The target is an aldehyde-activating protein from Dyella japonica, possibly a single domain of it, with the sequence: MPEITKETLRCDCGAIVMKVSGEPVARAVCHCNACRDLYGSSLLMATAWMPEQVEHHGDSAALLDYAHPVRDMHRYSCRRCGELVHGRNRLGMIVIPNARFARHHDGWLPERLMPTMHLFYASRVFDVVDDLPKYLEGWDGPLYT

Its site consists mainly of loops and strands, where hydrophobic side chains lie among charged ones. The starting design is a helical minibinder of 67 residues: QEPLSDDELKEFRRLFAKIFIRKKKATDEELEALLRLAKRFFEFNDDPEDLEEIRKRIGRAVERRNQ

In silico complex, binder last:
């Protein structure tokens, strides 16, 4: 029988605890403006998960929900330590920044979580040189060449 | 327009991931279901630009299937 991978992620202060099961639905570098604004980074290296793959086991009162002003997208933070722990995209998938996993792996991102593609590359704020496919308009849009 | 039920939204996410993210082959029935669910999802959210993108993605998925 295949064994389901499980990981426990904690925010810096420990108040938020998430149990993440299985494999991510997607592994990507997102260049869209909404992710840039919502996550406060030049681009977002993250994994996407179905909601049933992520269980919250910590102090639910510590989870701060912020809704994007225009898009149906959310980010979630620990109200105690301020750490951004995950988001929710328009489809309701849970989005976990790679840094959350890398911290629990001694600063090294496991291969199973490494990005496989770039999304919304048309909105990039700088060029990235790597061998990954770069989709201009989303998951399977035209490739940047 | 009615919002998608919980079951419909789960199916929409499943088909979206299979066809657009993982790019697996899809049957005509799956492509039709994905389009119907996407149309309702994005029309309810009043986002016609996403509907245009969904139709383009369906076209590319059909092309991949024929390769």
């Amino acid at each position: 029988m295949p064994e389901i991978t499980k990981e426990t992620l904690r925010c810096d202060c420990g108040a938020i605890v998430m149990k993440v099961s299985g494999e991510p639905v997607a592994r990507a570098v997102c260049h869209c403006n909404a992710c840039r604004d919502l996550y406060g980074s030049s681009l977002l290296m993250a994994t996407a998960w179905m909601p049933e793959q992520v269980e919250h086991h910590g102090d639910s009162a510590a989870l701060l929900d912020y809704a994007h002003p225009v898009r149906d997208m959310h980010r979630y933070s620990c109200r105690r330590c301020g750490e951004l722990v995950h988001g929710r995209n328009r489809l309701g998938m849970i989005v976990i920044p790679n840094a959350r996993f890398a911290r629990h792996h001694d600063g090294w991102l496991p291969e199973r979580l490494m990005p496989t593609m770039h999304l919304f590359y048309a909105s990039r704020v700088f060029d990235v040189v790597d061998d990954l496919p770069k989709y201009l308009e989303g998951w399977d849009g035209p490739l940047y060449t | 327009q009615e919002p998608l039920s919980d079951d419909e939204l789960k199916e929409f996410r499943r088909l979206f991931a299979k066809i657009f993210i993982r790019k697996k082959k899809a049957t005509d029935e799956e492509l039709e279901a994905l389009l119907r669910l996407a149309k309702r999802f994005f029309e309810f959210n009043d986002d016609p630009e996403d509907l245009e993108e969904i139709r383009k993605r369906i076209g590319r998925a059909v092309e991949r299937r024929n390769q």

The binder's first helix rests on target Ala26, Met50, Pro51, Leu91, Met93 and Trp139, while its third helix pairs charges with target Arg90 and Asp140. Every statement about binding comes from a prediction, and structures and outcomes alike are computed rather than measured. Each variant is compared with the template, the best design so far, and its substitution is kept only where stated.

Lys10 to Arg, in the first helix, leaves predicted binding about the same. Either side chain only grazes target Glu52, and a new contact between binder Arg13 and target Gly92 brings no evident benefit.

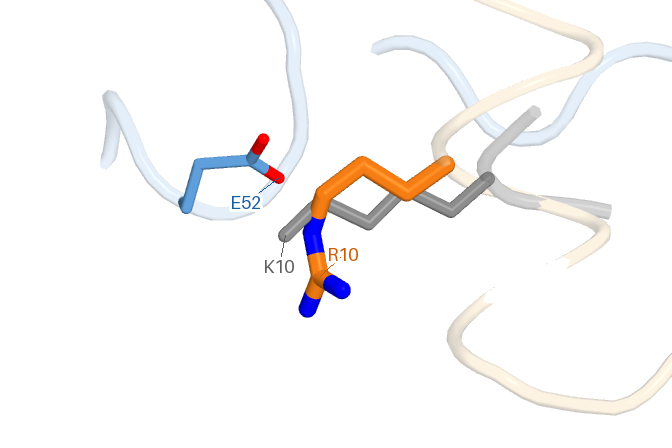
Lys10 to Arg beside target Glu52, with the old side chain gray, the new one orange and the target's residues blue. Dashes in these pictures mark polar contacts in a single prediction; some don't hold up in repeat predictions, and the text doesn't count them.

Phe20 to Leu, also in the first helix, is predicted to weaken binding. Phenylalanine brushes target Trp139 and Asp140, whereas leucine reaches only Trp139. Binder Arg57 stops packing against Asp140 and binder Arg60 loses its hydrogen bond to that residue's backbone, so the ring may help position its neighbours.

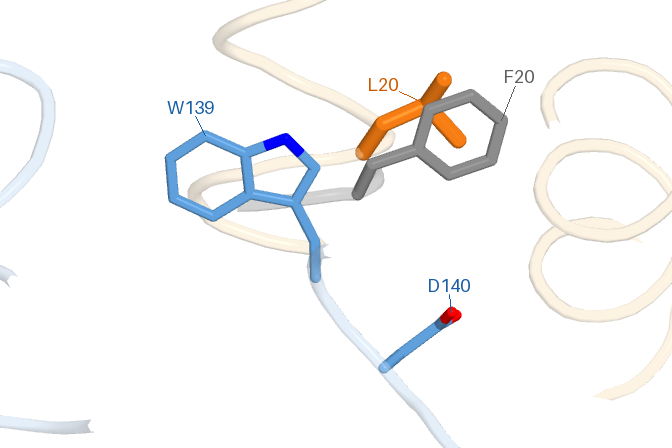
Phe20 to Leu, with target Trp139 and Asp140.

Asp50 to Tyr, in the third helix, makes no appreciable difference to expected affinity. A salt bridge with target Arg90 gives way to packing against the same arginine, which may compensate for the lost charge pair.

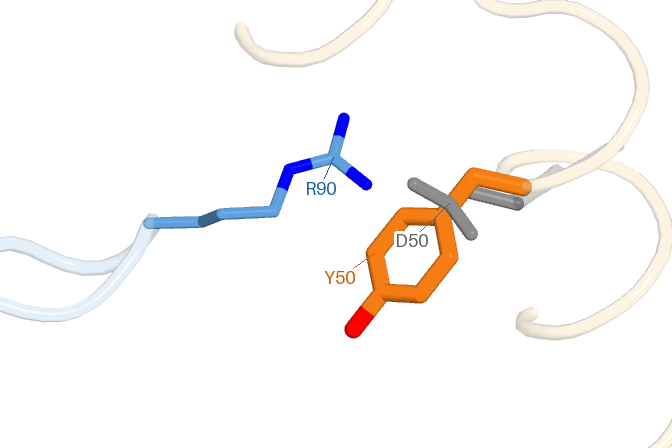
Asp50 to Tyr, with target Arg90.

Arg13 to Leu, in the first helix, gives a far poorer predicted binder. Arginine lies against target Met50, Pro51, Leu91 and Met93 and donates a hydrogen bond to the Leu91 backbone. The variant cannot be placed reliably on the target, plausibly because leucine lacks both the reach and the polar tip.

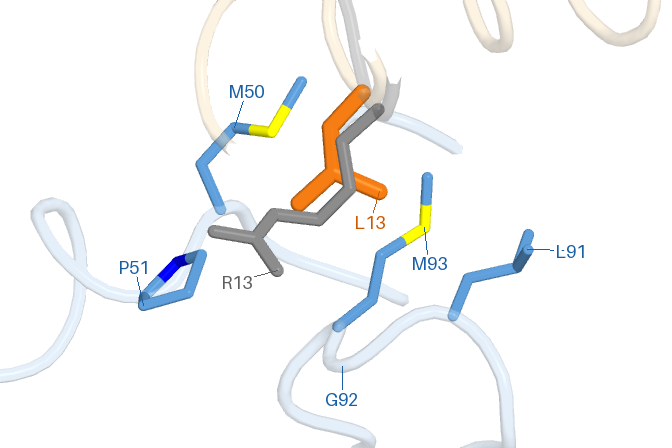
Arg13 to Leu, with target Met50, Pro51, Leu91, Gly92 and Met93.

With Glu53 to Asp, in the third helix, predicted binding is essentially unchanged. The shorter acid remains close to target Glu137, so any repulsion between them probably persists.

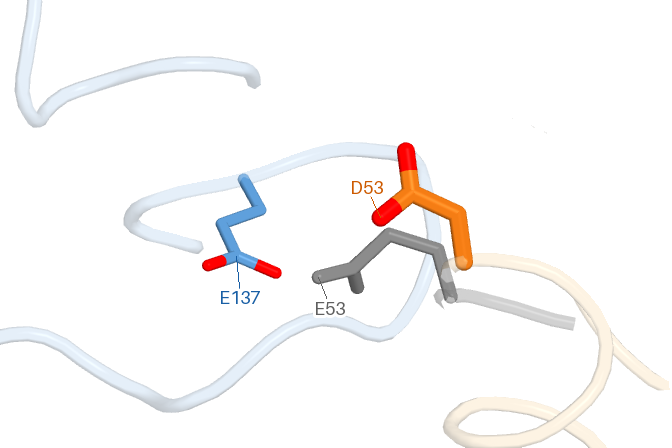
Glu53 to Asp, with target Glu137.

Arg13 to Phe is expected to reduce affinity sharply. No dependable binding arrangement emerges, suggesting that aromatic bulk cannot replace arginine's flexible fit along the target methionines and its bond to the Leu91 backbone.

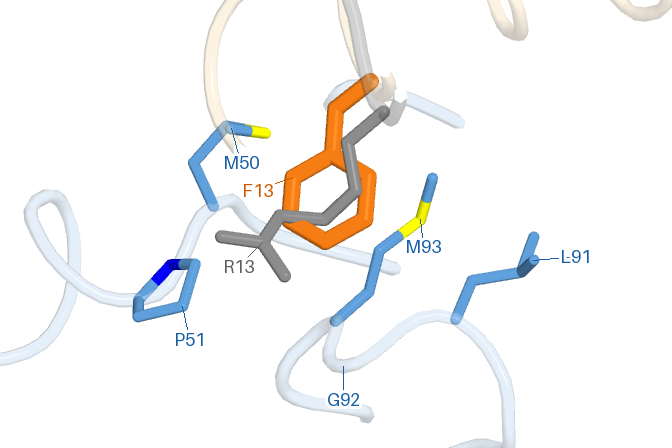
Arg13 to Phe, with target Met50, Pro51, Leu91, Gly92 and Met93.

Asp50 to Ser is predicted to strengthen binding, and this variant becomes the template. A hydrogen bond to target Arg90 replaces the salt bridge, and binder Arg13 gains contact with target Gly92. Given that tyrosine is tolerated, the charge appears dispensable here, and a small polar group may simply fit better.

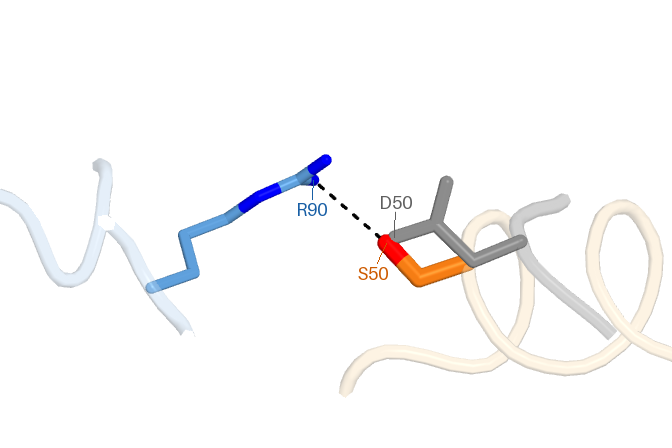
Asp50 to Ser, with target Arg90.

The Phe20 to Glu variant is a much poorer predicted binder. Light contact with target Trp139 is exchanged for a negative charge near target Asp140. Repulsion probably adds to the cost of losing the ring, despite new packing of binder Phe42 against target Leu91.

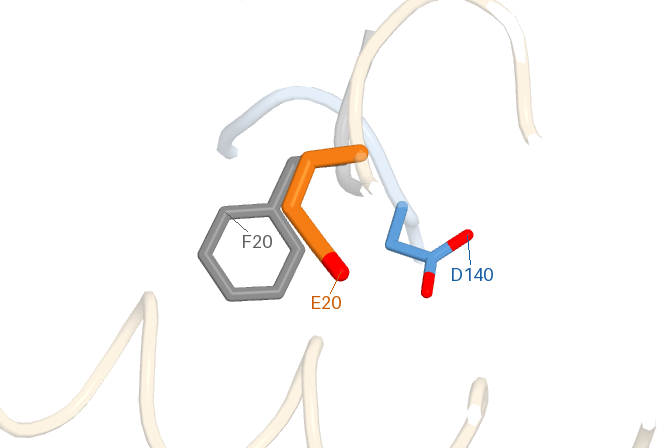
Phe20 to Glu, with target Asp140.

Arg13 to Ala is predicted to weaken binding greatly. It removes a positive charge near target Arg88, but a methyl group can neither span the surface around target Met50 and Met93 nor bond to the Leu91 backbone. This may be why the binder's placement becomes uncertain.

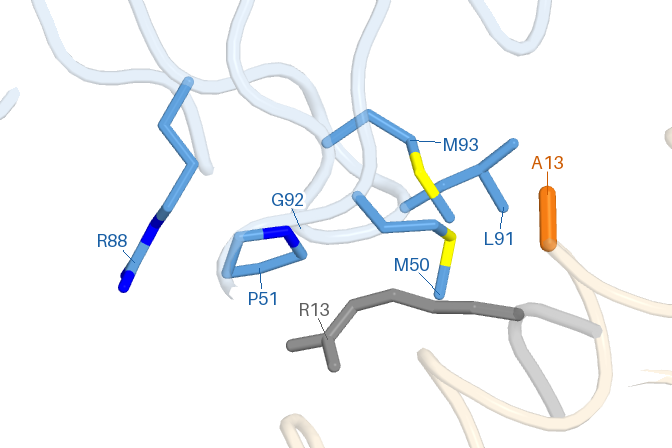
Arg13 to Ala, with target Met50, Pro51, Arg88, Leu91, Gly92 and Met93.

Arg13 to Ile is expected to reduce affinity by a large margin. Isoleucine still meets target Met50 and Met93 but gives up Pro51, Leu91, Gly92 and the backbone hydrogen bond. Although binder Lys10 now leans on Met50 as well, contact with the methionines appears insufficient.

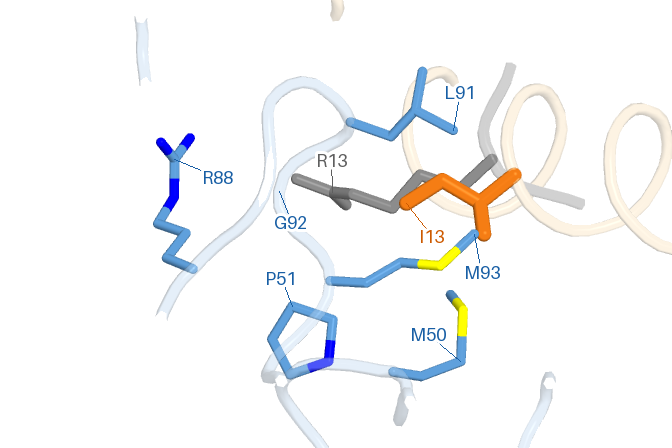
Arg13 to Ile, with target Met50, Pro51, Arg88, Leu91, Gly92 and Met93.

Arg57 to Gly, in the third helix, yields a far better predicted binder and joins Ser50 in the template. In the preceding template, arginine only skims target Phe120 and the loop from Glu137 to Asp140; glycine retains a faint contact with Asp140. Binder Asp47 gains a salt bridge and Ser50 a hydrogen bond, both with target Arg71. Binder Arg60 shifts its backbone hydrogen bond from target Asp140 to Gly141, while binder Phe41 leaves target Leu91. Glycine usually destabilizes helices, but removing a bulky, loosely engaged side chain may let this one settle more favorably against the target.

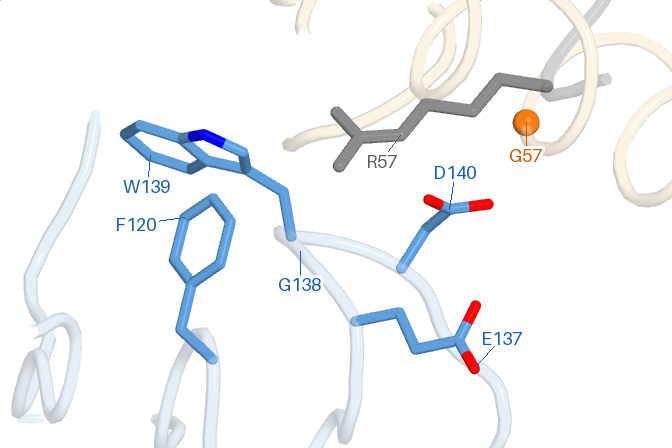
Arg57 to Gly, with target Phe120, Glu137, Gly138, Trp139 and Asp140.

Lys23 to Arg, in the loop after the first helix, is predicted to weaken binding. Arginine preserves the packing against target Tyr135 and Asp140 and the bond to the Trp139 backbone, and adds a hydrogen bond to Tyr135. Binder Phe41 regains target Leu91, but binder Ile21 parts from Trp139, a hydrophobic loss that may outweigh the gains.

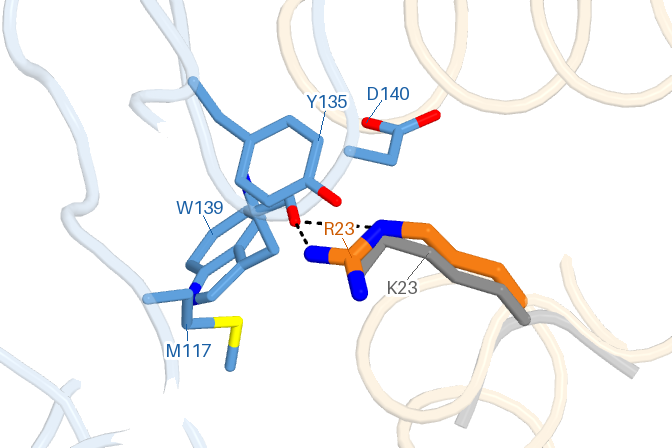
Lys23 to Arg, with target Met117, Tyr135, Trp139 and Asp140.

Arg60 to Glu, in the third helix, is expected to reduce affinity severely. Arginine forms a salt bridge with target Asp140, bonds to the Gly141 backbone and lies along Gly141 and Pro142. Glutamate merely rests against Asp140, probably turning attraction into repulsion. The bridge from binder Asp47 to target Arg71 also disappears.

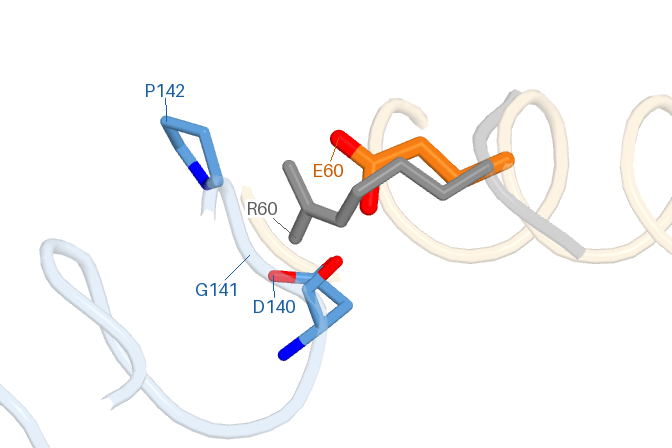
Arg60 to Glu, with target Asp140, Gly141 and Pro142.

Lys24 to Glu produces a comparable predicted binder. Neither residue at this loop position engages the target consistently, which likely explains why the charge reversal is tolerated.

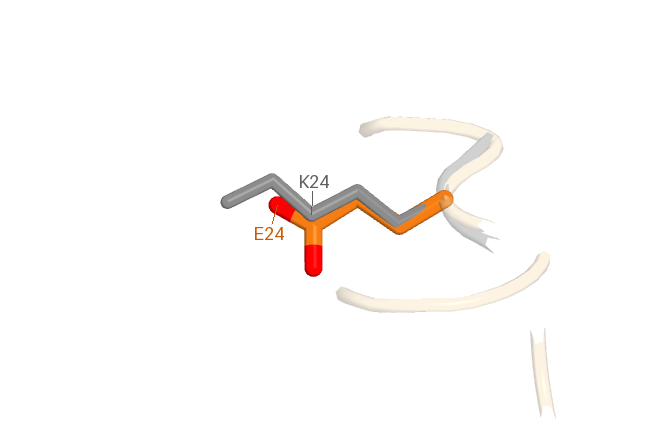
Lys24 to Glu, with no target residue near enough to be drawn.

Asp47 to Glu, in the loop before the third helix, makes a far poorer predicted binder. The longer acid pairs with target Arg90 instead of Arg71. Binder Ser50 loses its hydrogen bond to target Arg71, binder Lys56 its salt bridge with target Glu137, and binder Arg60 its bond to target Gly141. Although binder Arg13 gains packing against target Leu91, the extra methylene seems to disturb the polar network along the third helix.

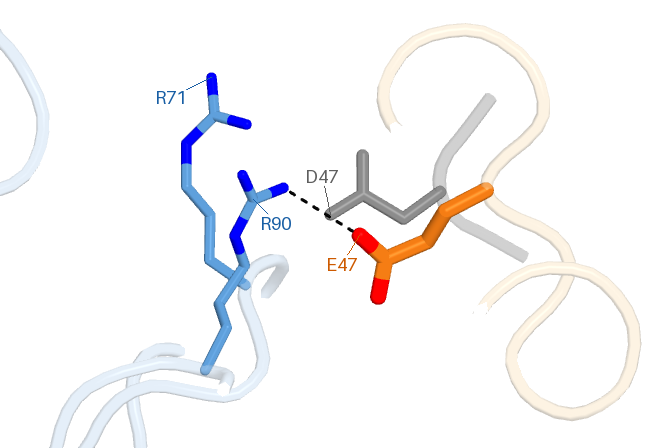
Asp47 to Glu, with target Arg71 and Arg90.

For Ile54 to Val, in the third helix, expected affinity stays level. Neither side chain has a lasting target contact. Binder Arg60 loses its hydrogen bond to target Gly141, suggesting that this bond alone is not decisive.

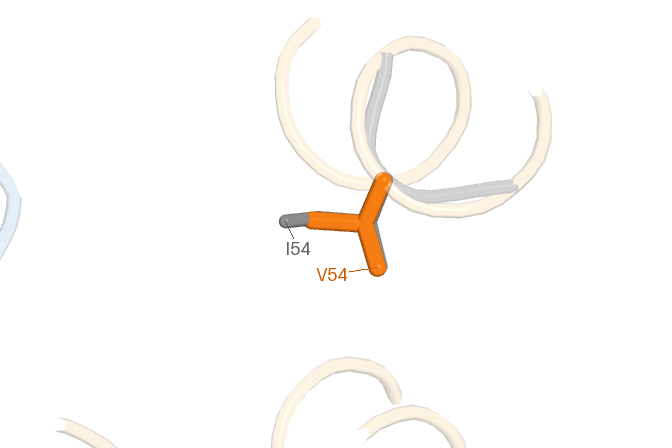
Ile54 to Val, with no target residue near enough to be drawn.

Lys56 to Arg, in the same helix, has little effect on predicted binding. Both residues form a salt bridge with target Glu137, so either positive group appears to serve.

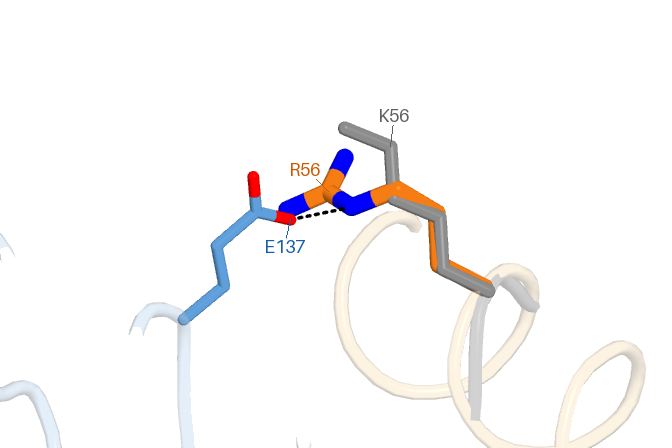
Lys56 to Arg, with target Glu137.

The best design overall carries Asp50 to Ser and Arg57 to Gly. It is a far better predicted binder than the starting design, with a confidently modelled interface, and its sequence is: QEPLSDDELKEFRRLFAKIFIRKKKATDEELEALLRLAKRFFEFNDDPESLEEIRKGIGRAVERRNQ

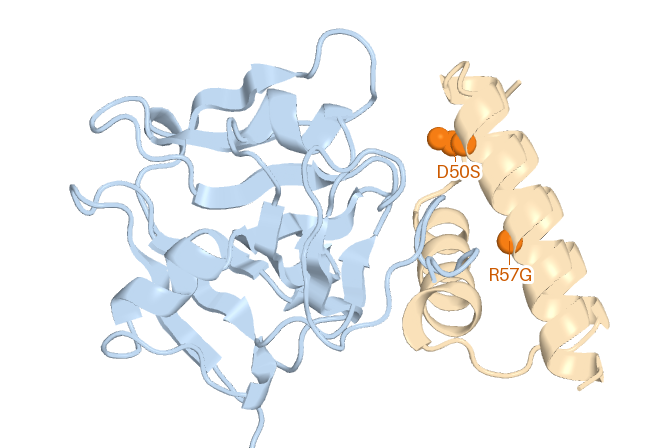
The final complex, with the target pale blue, the binder pale orange and the substituted residues Ser50 and Gly57 as orange spheres.

Against this target, the predictions favor a first helix with arginine at position 13, where it combines packing around target Met50 and Met93 with a hydrogen bond to the Leu91 backbone. Binder Phe12, Phe16 and Ile21 supply hydrophobic cover for target Leu91, Trp139, Val25 and Ala26, although no variant tests them. Phenylalanine is preferred at binder position 20 and lysine at 23.

On the polar side, the predictions favor a short acid at binder position 47 and serine at 50, facing target Arg71 and Arg90, with glycine rather than arginine at 57. Positive side chains at binder positions 56, 60 and 64 complement target Glu137 and Asp140, while binder Glu53 meets target Arg90 and Phe120. The predictions argue against nonpolar replacements for binder Arg13, acids near target Asp140, and longer side chains at binder positions 23 and 47, even when the charge is preserved.